The target is a PRELI/MSF1 domain-containing protein from Helotiales.

Target sequence: MKVFSNDETFDYSWEEVSTANWRKYCPWNDKSTHVIAVDTLSRSVDPESGILRTERLITCKQSAPKWLASLMGGNETSHVFETSYVDPVEKKVTMVSSNLTFANIISVQETVVYRPLSATSTQFVQNAKITALCGGWQRVKNAVEDATVTRFGENARKGKEGFEAVLEMSRRVFREEREKQKMEMQVPEKIAA

Starting minibinder sequence: MSDGEFSSLEEIAEFLFLVAFLIVVIDEDDDEDDFYNKLEFLIKWAKKNGRDDLLKLAEKIKQ

The two are predicted to dock like this:
Amino acid sequence: MKVFSNDETFDYSWEEVSTANWRKYCPWNDKSTHVIAVDTLSRSVDPESGILRTERLITCKQSAPKWLASLMGGNETSHVFETSYVDPVEKKVTMVSSNLTFANIISVQETVVYRPLSATSTQFVQNAKITALCGGWQRVKNAVEDATVTRFGENARKGKEGFEAVLEMSRRVFREEREKQKMEMQVPEKIAA
Amino acid sequence: MSDGEFSSLEEIAEFLFLVAFLIVVIDEDDDEDDFYNKLEFLIKWAKKNGRDDLLKLAEKIKQ
């Protein structure tokens, strides 16, 4: 078993971060080229806490070689199960995911938490447990677990950079709209002056 | 753009599918020739699709 851990701080409000994060579930998200379906299996609100619990089945396209797909019975998709908890009082989003496809061979469980640190900053915490469950040689199982941890790290770094670019663009657009509104409310700079 | 979100399990699901196959192939007592043949097909596919992550894994397994 190997563990990936990532703890980041964004200099963006929780509202900014949570708004940008919901876009991964939007049908027009072109980042979902390998995600071909997202199905909501259940949704409920705890009446005491107000916490929204959502279960999702995420279907991903496989691009395996034809000889490999044939050996594996022609499977062209894989499935991820995700449970999310949105706490409106604590302004906390928790997402727990696990792979369903081949879970008896390699098991990955991921937990992601977003919470505010301040009015203008957000904490992101990500943990994943990777366990190769099947195999003869421990060296091969270790190599697969290590490669999966590395893949998480590379994906996290690139994802952070791209997400920050989206957040900054959103902030710039909002700032430009506010500046435009302020100038339209101020004394016009007309030649009549 | 496609990498503009934080790491999540669905982002690596295809990678997990392929490495699960490697575990099964290696652990089913195939002879070494059958193993290398299957690994070579994976390496060719990984190169065609720009999958440096799988190439690094294949090199580690070959050692």

All structures are computer models, and every effect on binding is predicted from them rather than measured.

The first design, I26H/L57A, ranks lower than the starting binder, which remains the reference, the best design so far and the basis for the next edits. In the reference, binder loop residue I26 rests against target V140, and L57 in helix 3 covers target A143, V144 and A147. The edited binder cannot be placed reliably. A more polar histidine and a shorter alanine plausibly leave this nonpolar surface poorly covered, but their effects cannot be separated.

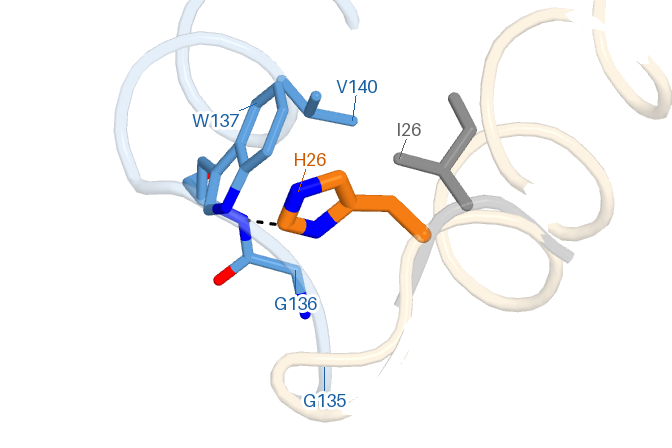
I26H beside target G135, G136, W137 and V140, with the old side chain in gray, the new one in orange and target residues in blue. Only one of the repeated predictions is pictured each time, with dashes for its possible hydrogen bonds; only those that persist from model to model count as bonds in the text.

F15A/F21D ranks far lower. Both phenylalanines lie in binder helix 1, where F15 meets target A147, T148 and R151, and F21 meets target W67, L68, L71 and M72. The model gives no dependable arrangement for the new complex. Removing both rings while bringing a charge to a hydrophobic patch is a likely cause.

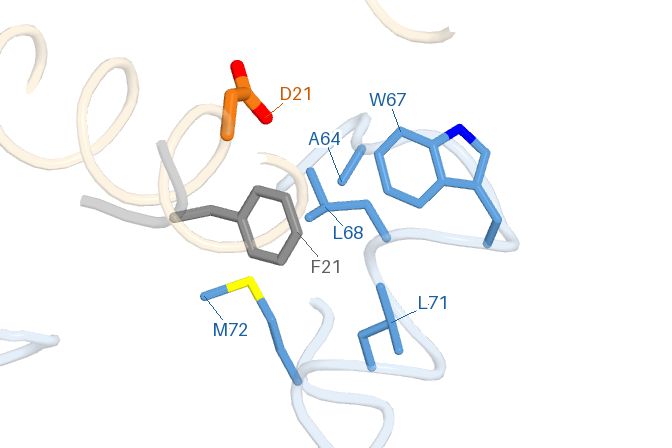
F21D, overlaid on the reference pose, near target W67, L68, L71 and M72.

F21S alone ranks higher and becomes the reference. The serine still touches target L68 and M72 but no longer reaches W67 or L71. Binder V24 takes over from F17 in contacting target M72, and binder I61 gains a backbone hydrogen bond to target R139. A small, uncharged side chain may let helix 1 settle more comfortably than the ring does.

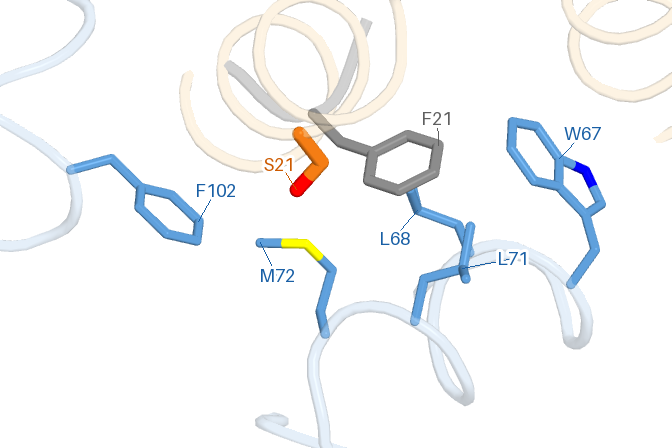
F21S with target W67, L68, L71, M72 and F102.

With E5D, the ranking is essentially unchanged and the reference stays. E5, in the binder's N-terminal loop, lies against target K24, whereas the shorter aspartate keeps the charge but only grazes that lysine. Close contact here seems to matter little.

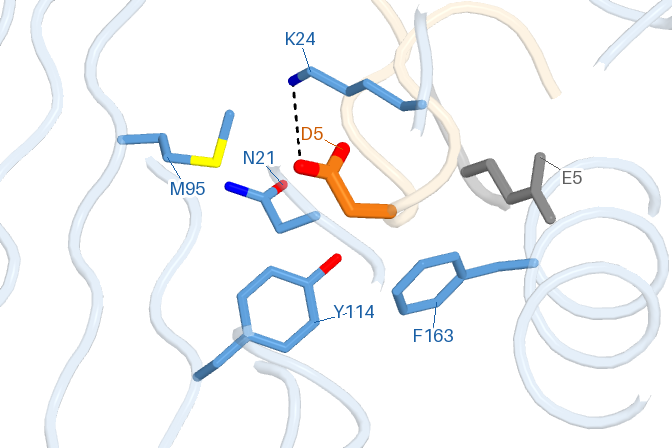
E5D near target N21, K24 and Y114, with the earlier binder overlaid on the new pose.

M1Q also ranks level with the reference and is not kept. The binder's terminal methionine brushes target K31, and the glutamine makes equally faint contact with target N155 and K158. Neither appears to anchor the chain.

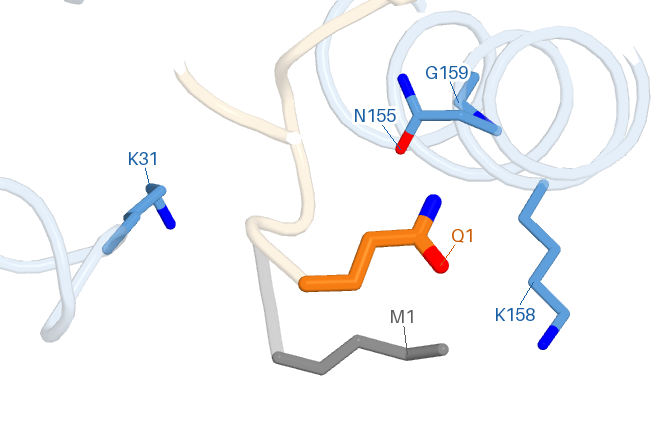
M1Q with target K31, N155, K158 and G159.

E14D/D29E/F35L ranks about the same and is set aside. In binder helix 1, E14 touches target Q62 and hydrogen-bonds to S63, whereas D14 has only a backbone hydrogen bond to Q62. Binder loop residue E29 gains a backbone hydrogen bond to target W137, while L35 in helix 2 retains target W137 but loses V140. Elsewhere, binder D27 hydrogen-bonds to the backbone of target G135, and binder E32 forms a salt bridge with target R139. These gains and losses may cancel.

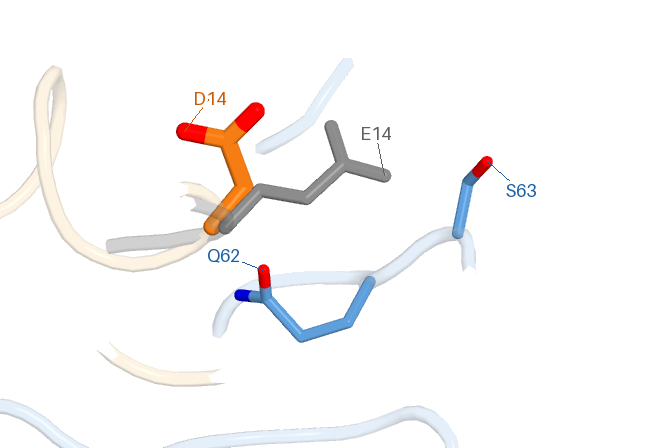
E14D beside target Q62 and S63.

L9I/E10R, in helix 1, leaves the ranking much as it was and is not adopted. Binder I9 occupies the leucine's site on target V80, S97, S98, N99 and V108, adding contact with E110. Binder R10 stays against target V35 and I58 and removes a negative charge from beside target E82. That should ease repulsion, yet the pair shows no net benefit.

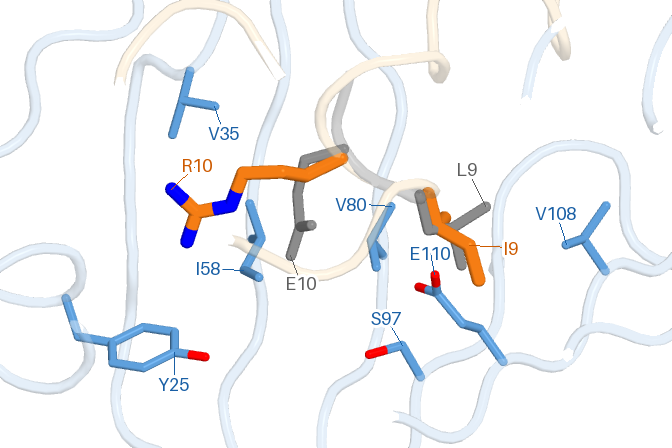
L9I/E10R among target V35, I58, V80, S97, V108 and E110.

The design carrying L16M/S21F/Y36F ranks lower. In helix 1, M16 keeps the leucine's contacts with target N99 and V108, and in helix 2, F36 loses only a glancing contact with target R139. The restored F21 reaches target W67, but both it and binder V24 lose target M72, and binder E10 loses its backbone hydrogen bond to target H34. Reversing the favorable F21S is the likeliest cause, although the other edits may contribute.

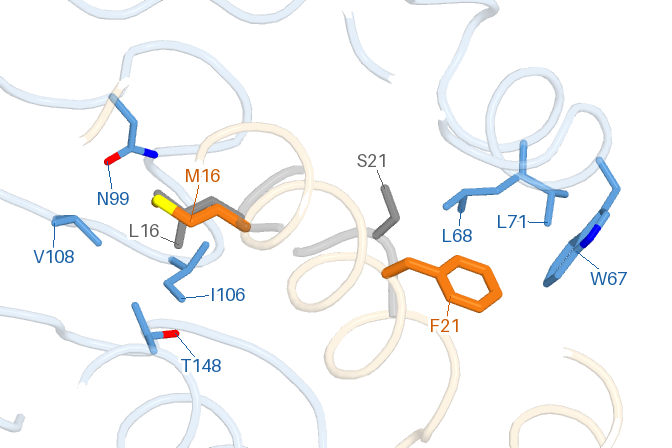
L16M/S21F with target W67, L68, L71, N99 and V108.

E10N/L16F/F17I, all in helix 1, likewise ranks lower. N10 keeps target I58 and trades H34 and V35 for V80, the larger F16 adds target I106, and I17 exchanges target N75, T101 and F102 for S63 and A64. Binder L18, A20 and S21 lose their hold on target A64, I105 and L68, respectively. Redistributing bulk at positions 16 and 17 may therefore unseat the neighboring stretch of helix.

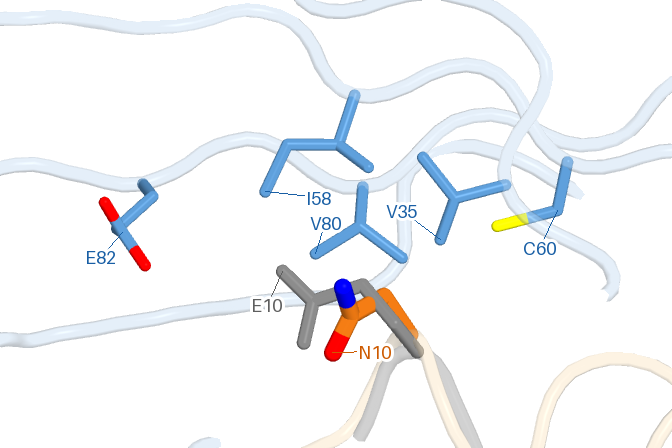
E10N near target V35, I58, V80 and E82.

G4Y/E11Q/F35L ranks higher, and all three edits are carried forward. Where glycine scarcely meets the target, binder loop residue Y4 lays a ring against target F163 and V166. Q11 in helix 1 remains peripheral, and L35 again keeps target W137 while losing V140. Binder D27 gains a backbone hydrogen bond to target W137 and binder E32 pairs with target R139, although binder R51 approaches the like-charged target R151. The added aromatic packing is a plausible source of the gain, but it is not tested alone.

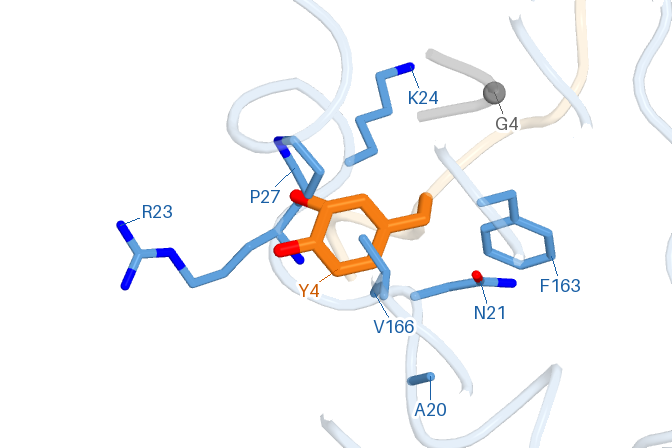
G4Y near target K24, F163 and V166, with the earlier binder overlaid on the new pose.

Adding E10P/I23L gives a design that ranks higher and replaces the reference. P10 sits against target I58 and V80 with no charge to repel target E82, and it lies near the start of helix 1, where proline is usually tolerated. At the other end, L23 keeps target I105, K141 and V144 and gains A132 and C134, giving up G135 and a backbone hydrogen bond with G136. Since earlier designs remove the E10 charge without benefit, better nonpolar fit may matter more than relief of repulsion.

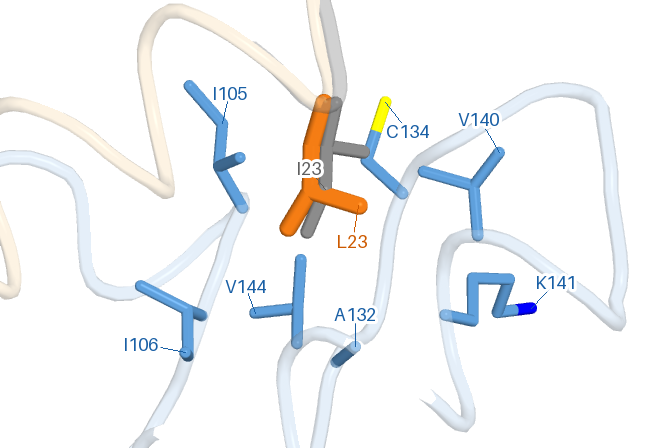
I23L among target I105, A132, C134, K141 and V144.

S2D/F6M ranks on a par with the reference, which is retained. Both edits lie in the binder's N-terminal loop, where position 2 has no lasting target contact in either form. M6 keeps target N21, Y114 and F163 and loses M95, suggesting that a flexible hydrophobic side chain can stand in for the ring.

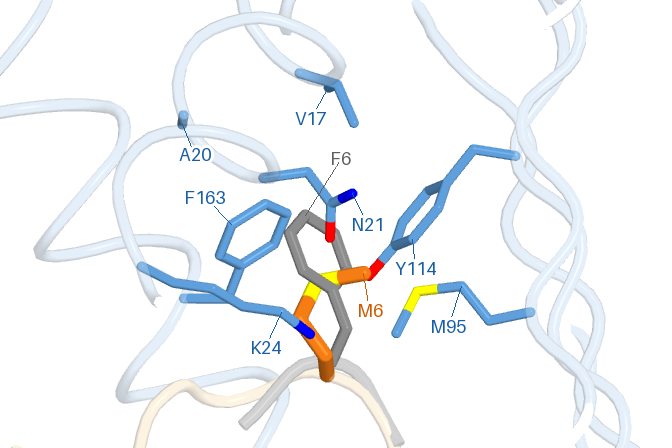
F6M with target N21, M95, Y114 and F163.

M1A/D53E ranks lower. Binder position 1 makes no stable contact before or after. In helix 3, E53 preserves the salt bridge to target R151, but the longer side chain brings its carboxylate near target E154. That repulsion may explain the decline, though contacts also shift elsewhere, including loss of the backbone hydrogen bond from binder D27 to target W137.

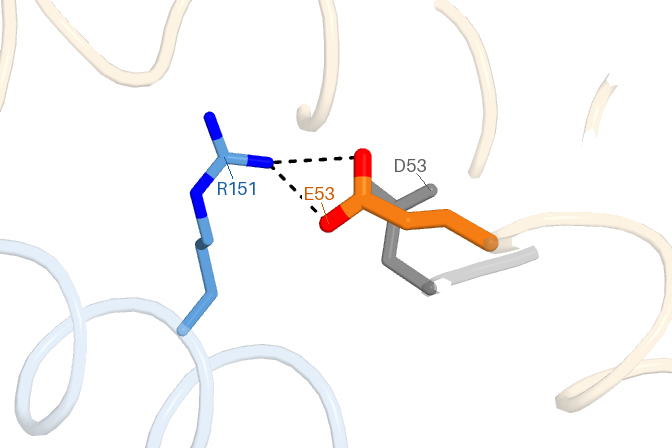
D53E beside target R151.

With L16I/D27E, the design ranks higher and becomes the reference. The branched I16 in helix 1 keeps target V108 and loses N99, while loop residue E27 preserves the backbone hydrogen bond to target W137. Binder L23 also loses target C134. These contacts do not explain the improvement.

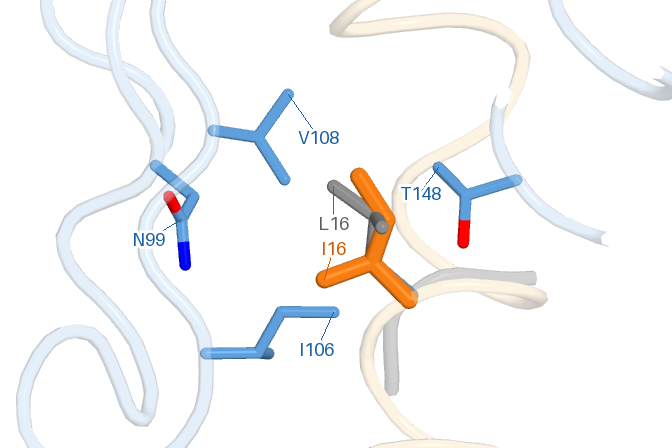
L16I near target N99, I106, V108 and T148.

L35F/I61A ranks far lower. The larger F35 in binder helix 2 extends from target W137 to R139 and V140. In helix 3, A61 keeps the backbone hydrogen bond to target R139 but loses the isoleucine's contact with V140. Farther away, binder V25 and W45 lose target L68 and S63, respectively. The ring's added contacts may be a poor substitute for the isoleucine's packing, although neither edit is isolated.

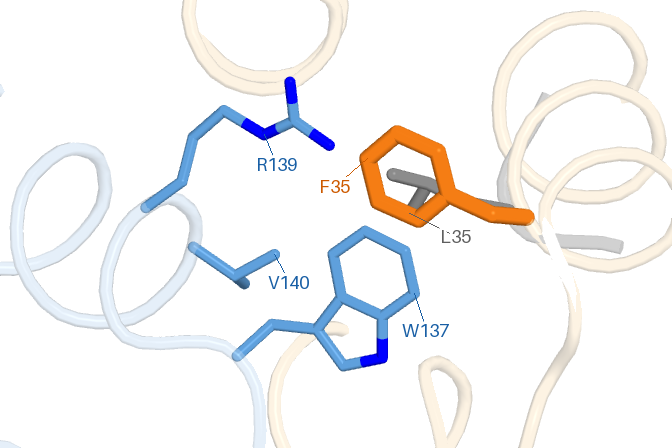
L35F beside target W137, R139 and V140.

L42R/I61Y also ranks far lower than the reference. Binder L42, in helix 2, only skims target W67, while binder I61 engages target R139 and V140. The edited complex is too uncertain for contacts to be assigned. Arginine might disturb the binder's own helix packing, and tyrosine might be too large for the site beside target V140.

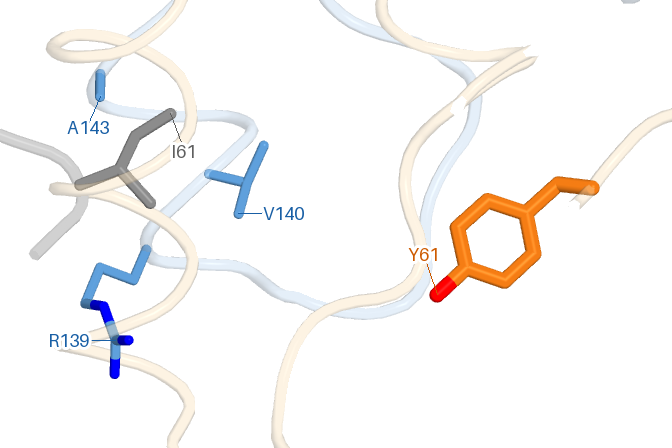
I61Y, overlaid on the reference pose, near target R139, V140 and A143.

The best design overall is the reference established by L16I/D27E. It carries G4Y/E10P/E11Q/L16I/F21S/I23L/D27E/F35L, ranks far higher than the starting binder and has a confidently predicted interface.

Final minibinder sequence: MSDYEFSSLPQIAEFIFLVASLLVVIEEDDDEDDLYNKLEFLIKWAKKNGRDDLLKLAEKIKQ

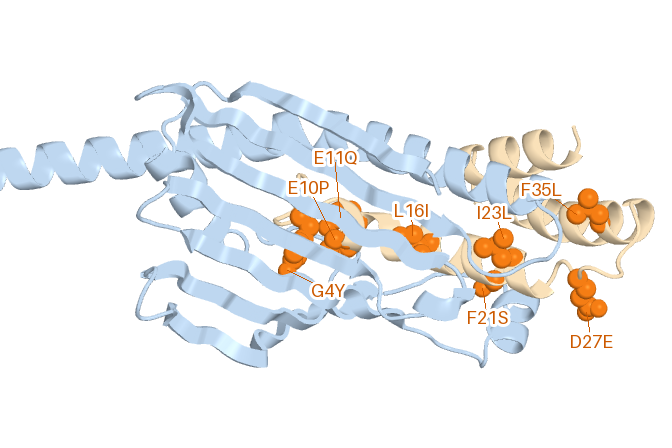
The final complex, with the target in pale blue, the binder in pale orange and side chains that differ from the start as orange spheres.

Against this target, the predictions favor a largely nonpolar helix 1 as the center of the interface. Binder L9, P10 and I16 cover the target's strands around I58, V80 and V108, while binder I12, F15 and V19 line the target helix from V144 to F152. Binder F17, A20, L23 and V24 gather around target F102 and I105. The clearest preference, supported by a single edit, is for a small, neutral serine over phenylalanine at position 21, facing target L68 and M72. Proline at 10, isoleucine at 16 and leucine at 23 are favored only as parts of combined edits. The same holds for tyrosine at 4, whose placement is uncertain because the final model moves it to target V35, V38 and I58.

Around this center, the favored design places aliphatic side chains at binder positions 26, 35, 57 and 61 against the target surface from W137 to A147, and aromatic ones at 41 and 45 against target W67 and P65. Acidic binder residues at 32 and 53 pair with target R139 and R151, with the shorter aspartate apparently preferred at 53. Positions 1, 2 and 5 seem tolerant. Although the evidence comes from combined edits, the predictions argue against trimming binder F15, L57 or I61 to alanine, placing charge at 21 or 42, and using histidine at 26, methionine or phenylalanine at 16, isoleucine at 17 or tyrosine at 61.